# Designing a minibinder against a Clostridium inhibitor of MCP methylation

The target was an inhibitor of MCP methylation from Clostridium, and the sequence used may represent one domain of it.

Target sequence: MNTSFVTAFTDNIITTFIKMADIKLTSDGEAYKDNSDITSFGITSIISFAGKGKGRLLLDIETNLAMKIAKNIMGEDYDNPRDDMLLATIGELNNTITGAAITDINNSFSVSLRLSPPIVFTGKDVVIAIPKINSISRIYTTEYGNLKMNIAFEGGSFDGC

The site lay along a target strand running through I119, V120, F121 and T122, with loops on either side and a neighbouring helix carrying L87 and A88. The binder was a 63-residue miniprotein.

Starting binder: MKKKFKLSIEALEILQEIFSGKSVTLTPKELEKLLKKNGFEDVQLVYSDDDKISFDFPDEEYV

Modelled complex:
Amino acid sequence: MNTSFVTAFTDNIITTFIKMADIKLTSDGEAYKDNSDITSFGITSIISFAGKGKGRLLLDIETNLAMKIAKNIMGEDYDNPRDDMLLATIGELNNTITGAAITDINNSFSVSLRLSPPIVFTGKDVVIAIPKINSISRIYTTEYGNLKMNIAFEGGSFDGC
Amino acid sequence: MKKKFKLSIEALEILQEIFSGKSVTLTPKELEKLLKKNGFEDVQLVYSDDDKISFDFPDEEYV
Repeated sequence: MNTSFVTAFTDNIITTFIKMADIKLTSDGEAYKDNSDITSFGITSIISFAGKGKGRLLLDIETNLAMKIAKNIMGEDYDNPRDDMLLATIGELNNTITGAAITDINNSFSVSLRLSPPIVFTGKDVVIAIPKINSISRIYTTEYGNLKMNIAFEGGSFDGC
Repeated sequence: MKKKFKLSIEALEILQEIFSGKSVTLTPKELEKLLKKNGFEDVQLVYSDDDKISFDFPDEEYV
């Protein structure tokens, strides 16, 4: 995984959480290779991006944290993790993070990556089957709960690290 | 193993194509039936129907 790609996401997730949600993220250790399927602990959002190569960003957000994010952004309390406005808000957050990161990557490497719309879902113990290739994960903590960021790059002119 | 229901990225992309611009809530059984109907044959049900999975599939580009 290209270190500059990872930094684009790790910087922009922190900035966007402050700007949009007024929530400070603290990293829980270093980024690590993650070859396992992901059992969601809350609400999951996935954005794919493509151009010269392709990749994806997955955010898995504990339910209480997702509700706090949506409260701060929308000004309303949420108590149903399946609420469509809650899910839409998490998708907008992911889109903002990924959009900013991809902008930085495109500017730094003169590549033309474009985003697909976010996919957002929640359910009890949903497992996301990740291809058995190297991807990078990082855990962030907040006073409202934790989140996992998983970044994968595939094919084309992309280098995984 | 036939005891777990997993969502692959490919399955999610099929659902996004079907439900573009919509929010949906499905049981694992409904989801299995839908994916099989759309050519995704290796999906198997592993939990009770009282579990639900809710999705949001916006159709707008956010770049």

At the start, the binder's second strand paired with this target strand through backbone hydrogen bonds from S54 and D56. Binder L7 made similar bonds to target V127 and A129, while the first helix rested L12 and Q16 against the site.

All structures and effects on binding described here were computed, not measured. Each mutant was made from, and compared with, the best design up to that point, called the template.

## F55Y/F57M

Predicted binding by the F55Y/F57M mutant trailed far behind that of the template. In the binder's second strand, F55 had packed on target F121 and F57 on target I119. The mutant could not be placed reliably on the target. A hydroxyl added to one ring and a flexible chain replacing the other may have spoiled a close hydrophobic fit, although the two effects could not be separated.

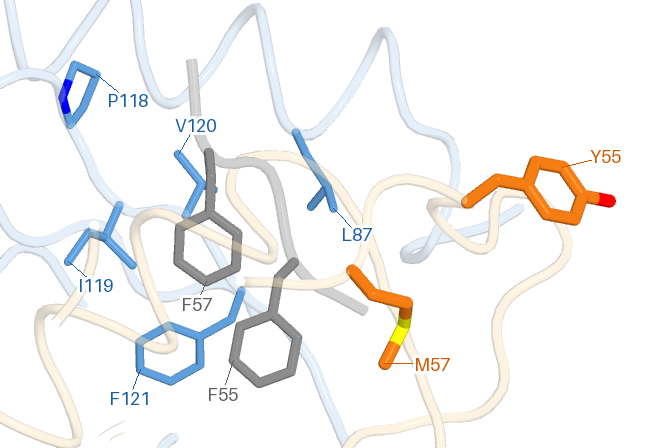
F55Y/F57M laid onto the template's pose near target I119, V120 and F121, with old side chains gray, new ones orange and target residues blue. In every panel, a dashed line is a polar contact in that particular model; a bond that most other predictions lack is treated as absent in the text.

## E60D

Our model estimated that E60D did not appreciably change binding. Binder E60, in the tail loop, had only grazed target P117, and the shorter aspartate held no lasting contact. There was apparently little to lose here.

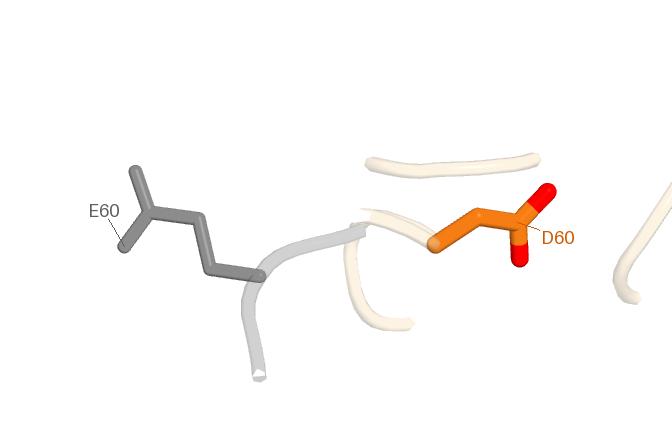
E60D, with the old binder laid onto the new pose and no target residue near enough to draw.

## S54G

With S54G, the binder's predicted affinity fell. Binder S54 had packed on target R82 and exchanged backbone hydrogen bonds with target T122, whereas the glycine mutant had no dependable pose. Glycine can make the same backbone bonds, but it lacks a side chain and may have loosened the strand.

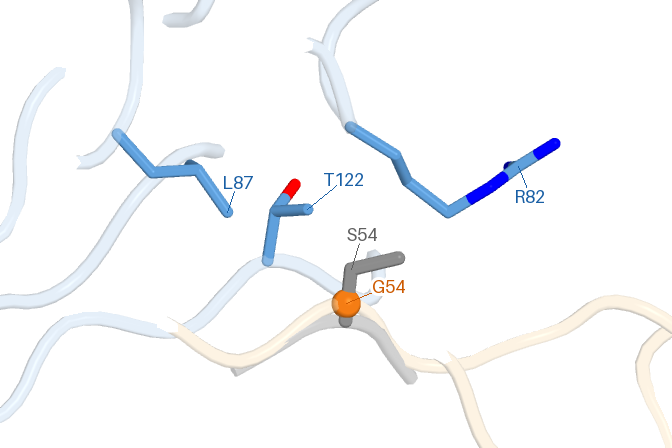
S54G beside target R82, L87 and T122.

## S54I

Modelled binding by the S54I mutant also lagged behind that of the template. Its pose was uncertain, so nothing could be said of the former contacts with target R82 and T122. Isoleucine suits strands, which makes strand preference alone an inadequate explanation. Together, the two substitutions suggested that a small polar side chain fitted best beside the arginine.

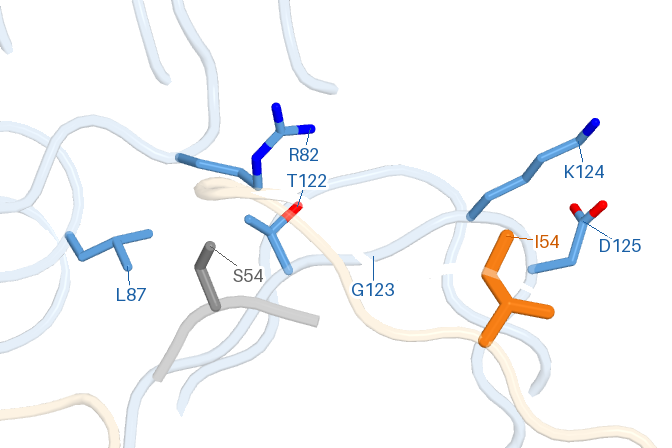
S54I laid onto the template's pose near target R82, L87 and T122.

## S8Y

The model estimated that S8Y left binding about the same. Binder S8, in the loop before the first helix, had brushed target A129, and tyrosine packed against it. Binder I9 also gained packing on target I128 and I130 and a backbone hydrogen bond with A129. These additions brought no evident benefit, and the serine was kept.

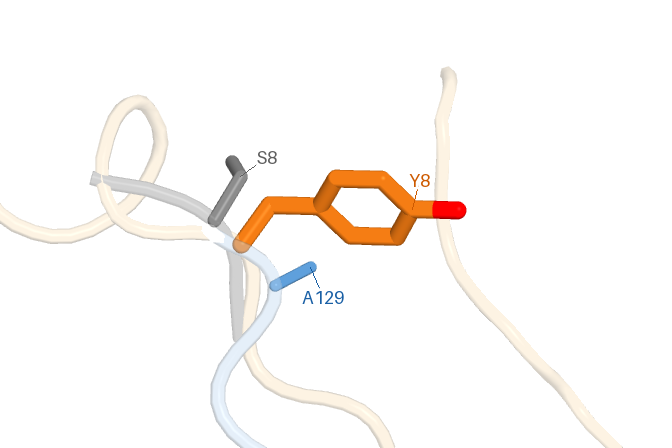
S8Y beside target A129.

## K52P

K52P raised the binder's predicted affinity sharply. In the loop leading into the second strand, binder K52 had made only glancing contact with target R82, T122, G123 and K124. The backbone of P52 hydrogen-bonded to R82, and binder I53 gained packing on target F121. Proline restricts the backbone and may have held the strand entrance in a shape suited to pairing. The edit also removed a positive charge near two basic target residues. This mutant became the template.

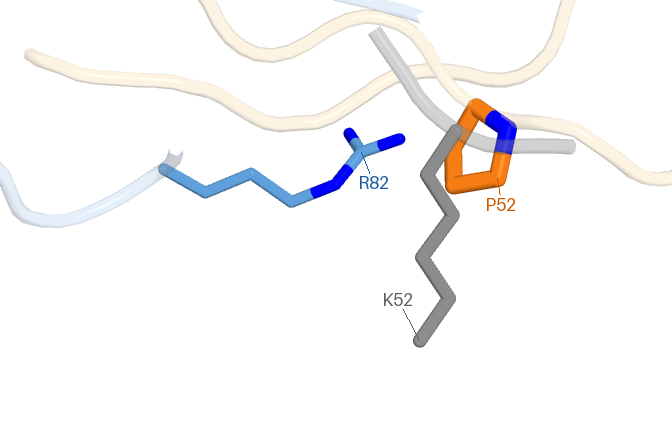
K52P beside target R82.

## E61V

Computed binding by the E61V mutant resembled that of the template. Binder E61 had skimmed target N95, L115 and P117, while valine packed on target S116 and P117. This small nonpolar contact at the edge of the site seemed to matter little, and the edit was not retained.

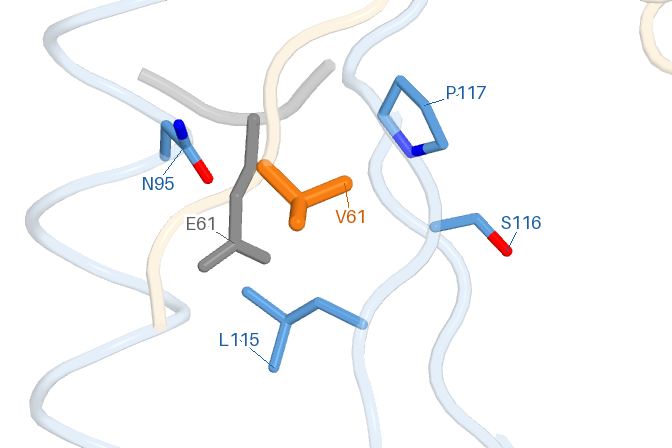
E61V near target N95, L115, S116 and P117.

## D59K

By the model's estimate, D59K made no real difference to binding. Binder D59 had lain in marginal contact with target P117, and lysine found no stable partner, although binder Y62 gained packing on target R114. Tolerance of a charge reversal suggested that this tail position faced mostly solvent. The template was unchanged.

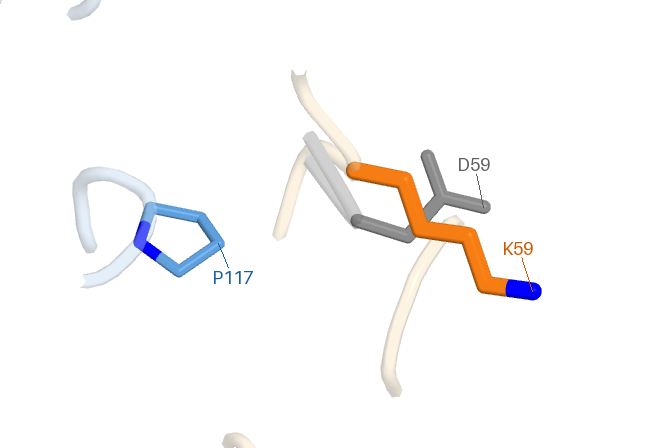
D59K near target P117.

## L7M/P52E

With L7M/P52E, predicted affinity dropped. In the binder's opening loop, methionine kept the backbone bonds of L7 to target V127 and A129 but lost its packing on target F121 and V126. Binder E52 retained the backbone bond to target R82, and binder K2 came close to the like-charged target K124. Lost packing, a more flexible loop at position 52, or both could have been responsible.

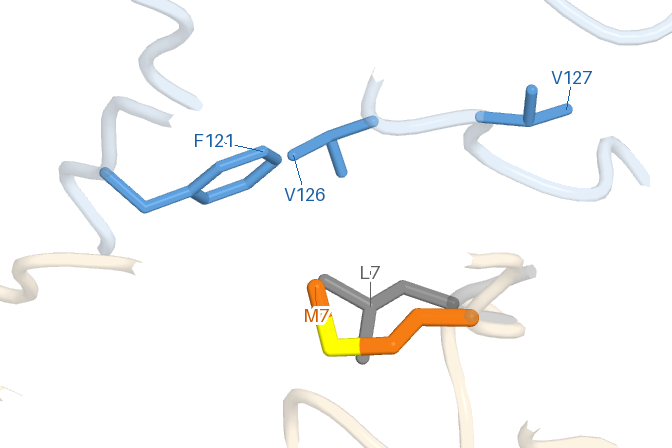
The L7M edit near target F121, V126 and V127.

## D56L/D59K

Predicted binding by the D56L/D59K mutant surpassed that of the template. In the template's second strand, D56 had packed on target L87. Leucine packed on both L87 and A88 and preserved the backbone pairing with target V120. Binder S23 gained a hydrogen bond to target D84, while K59, like the aspartate before it, only grazed target P117.

Because D59K alone had been neutral on the same template, D56L was the likely source of the gain. A nonpolar side chain plausibly suited this face of the target helix better than a carboxylate, which is costly to shield from water. Both edits were carried into the new template.

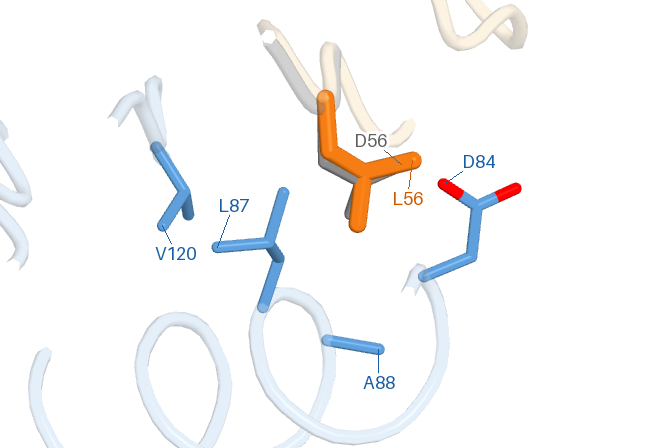
The D56L edit near target D84, L87, A88 and V120.

## F5T/L12I

Our model estimated that F5T/L12I diminished binding. Binder F5 had scarcely reached target V127, and threonine formed a backbone bond with it. In the first helix, I12 packed on target I119 and F121, as leucine had. However, binder L7 lost its packing on F121, binder Q16 lost a hydrogen bond to the backbone of target P117, and binder K2 approached target K124. Isoleucine branches close to the backbone and may have shifted the helix, but neither edit was tested alone.

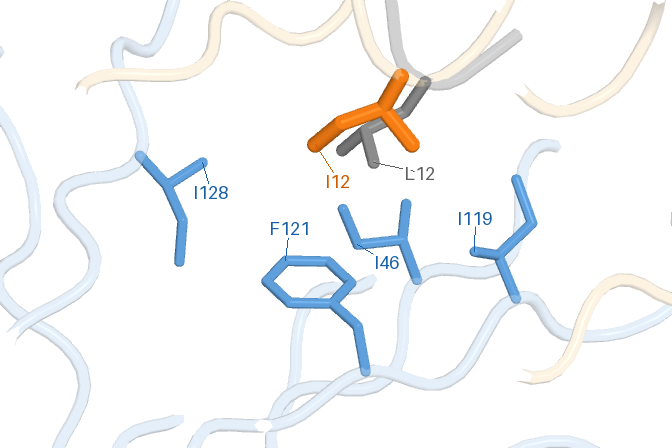
The L12I edit among target I46, I119, F121 and I128.

## L7N

L7N lowered the binder's predicted affinity steeply. Binder L7 had packed on target F121 and V126 and made backbone bonds to V127 and A129. Asparagine instead lay against target P131, and binder S8 took over the bonding to A129. Binder K4 and K6 lost their packing on V127, and the salt bridge from K6 to target D37 disappeared. A polar amide was probably a poor match for the hydrophobic patch, allowing the whole segment to slip along the target.

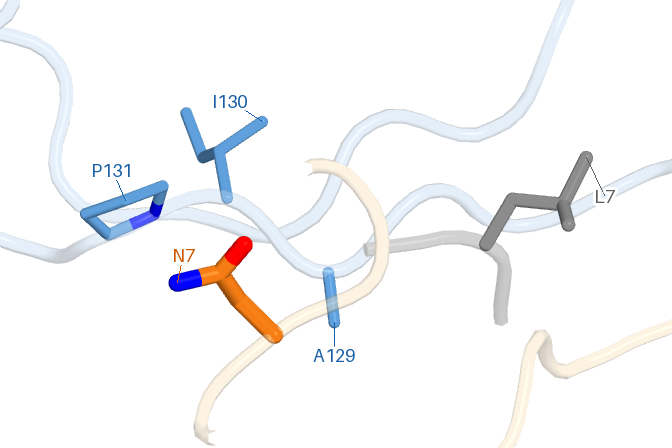
L7N near target A129, I130 and P131, with the old binder laid onto the new pose.

## V63N

Modelled binding by the V63N mutant was close to that of the template. Neither valine nor asparagine at the binder's last position held a persistent target contact, which probably explained the indifference to polarity. Valine was kept.

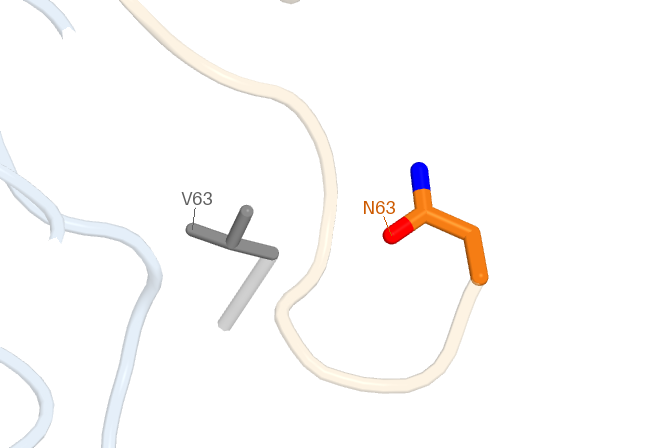
V63N, with the old binder laid onto the new pose and no target residue in drawing range.

## P52L/V63D

The model estimated that P52L/V63D weakened binding. Binder L52 lost the backbone bond to target R82 and only skirted that residue and its neighbours in space. Binder L7 and I53 lost packing on target F121, and binder D51 on target K124, although binder F5 gained contacts with target V126 and V127. Position 63 still had no steady partner. Loss of the proline was thus the likelier cause, though this mutant did not isolate it.

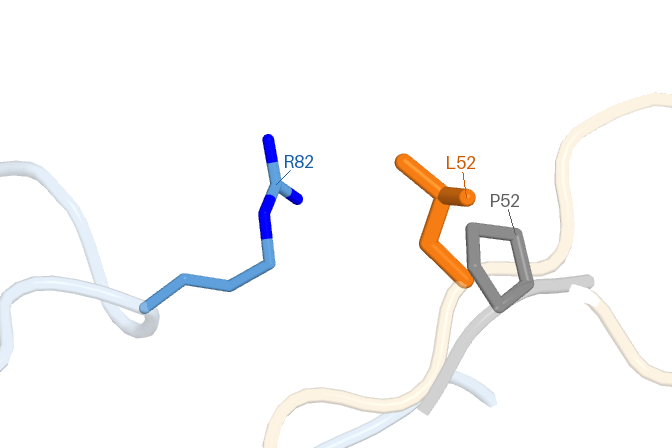
The P52L edit beside target R82.

## P52K

When P52K restored the original lysine, predicted affinity fell. Binder K52 kept the backbone bond to target R82, so that bond alone could not explain proline's advantage. Binder L7 again lost packing on target F121, and D51 on target K124, while binder F5 gained a backbone bond to target V127. Proline appeared to help seat other parts of the binder.

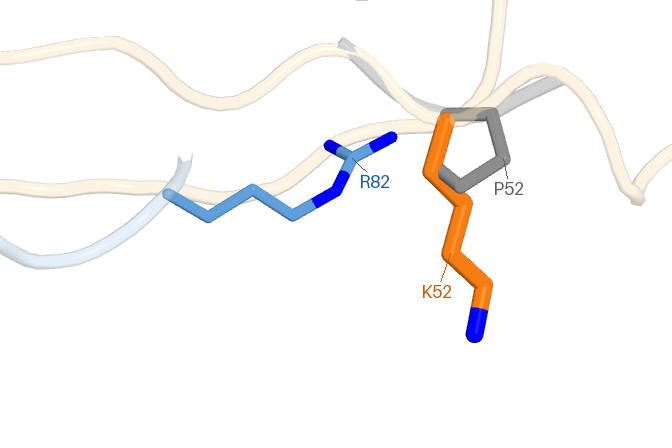
P52K beside target R82.

## Y62H

Computed binding by the Y62H mutant roughly matched that of the template. Binder Y62 had packed on target N95 and L115. Histidine maintained no contact, while binder E60 settled against target P117. The tyrosine's packing seemed dispensable or easily compensated, and the template stayed as it was.

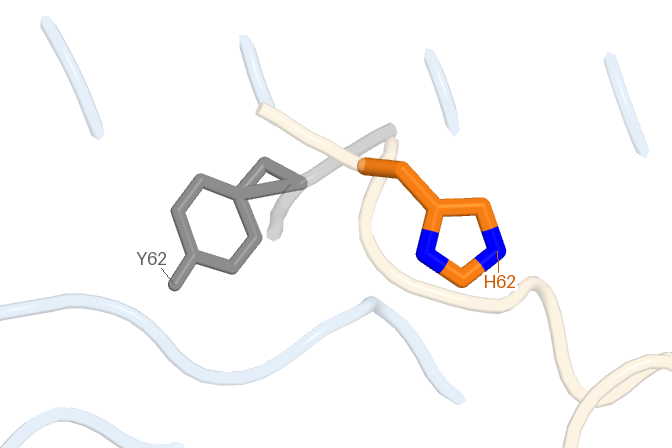
Y62H, with the old binder laid onto the new pose and no target residue close enough to show.

## P52D

Our model estimated that P52D reduced binding. Binder D52 preserved the backbone bond to target R82, so the contacts did not explain the decline. A negative charge might have been expected to suit the nearby target R82 and K124, yet acidic, basic and nonpolar replacements had all appeared in mutants with weaker predicted binding. Proline's backbone constraint was the interpretation that best fitted them all.

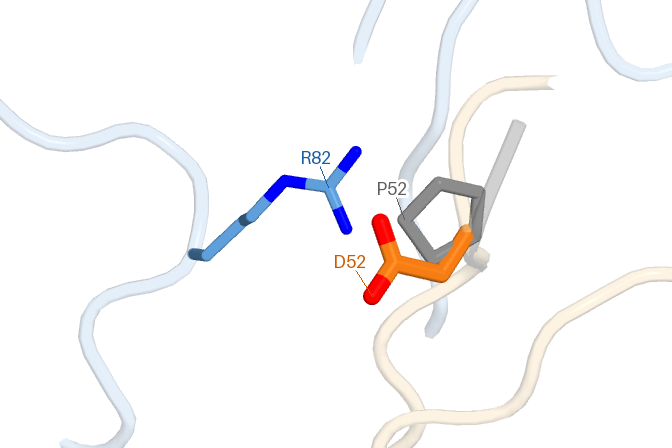
P52D beside target R82.

## The resulting design

The best design overall was K52P/D56L/D59K. Its predicted binding was far better than that of the starting binder, and its interface was modelled with confidence.

Final binder: MKKKFKLSIEALEILQEIFSGKSVTLTPKELEKLLKKNGFEDVQLVYSDDDPISFLFPKEEYV

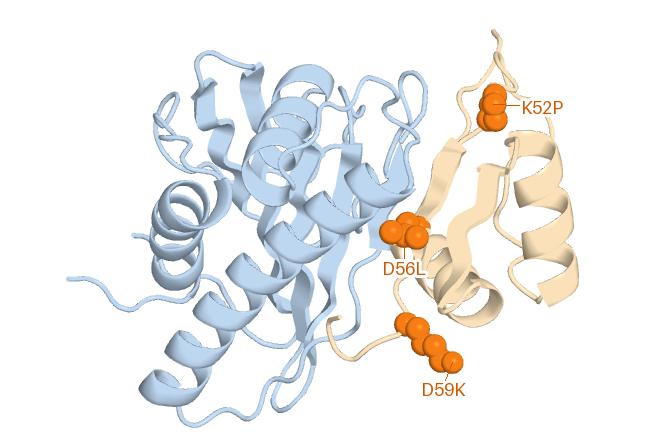
The whole final complex, with the target pale blue, the binder pale orange and side chains that differ from the start shown as orange spheres.

## What this target wants from a binder

The predictions favored a binder strand paired with target V120 and T122, entered through a rigid proline at binder position 52. Along that strand, they favored a small polar serine at 54 beside target R82 and a nonpolar leucine at 56 against target L87 and A88.

Hydrophobic binder residues L7, L12, I53, F55 and F57 covered the patch formed by target I119, F121 and V126. Leucine at 7 appeared especially important, combining packing with backbone bonds to target V127 and A129. Support for keeping L12, F55 and F57 came only from paired edits. Polar contacts bordered this core, from binder K6 to target D37, Q16 to the P117 backbone and S23 to D84.

The predictions argued against replacing P52, putting glycine or a bulky branched residue at 54, placing a polar amide at 7, or exchanging both strand phenylalanines. Binder position 8 and the tail from 59 to 63 tolerated the single edits tried, but extra contacts there brought no clear predicted gain.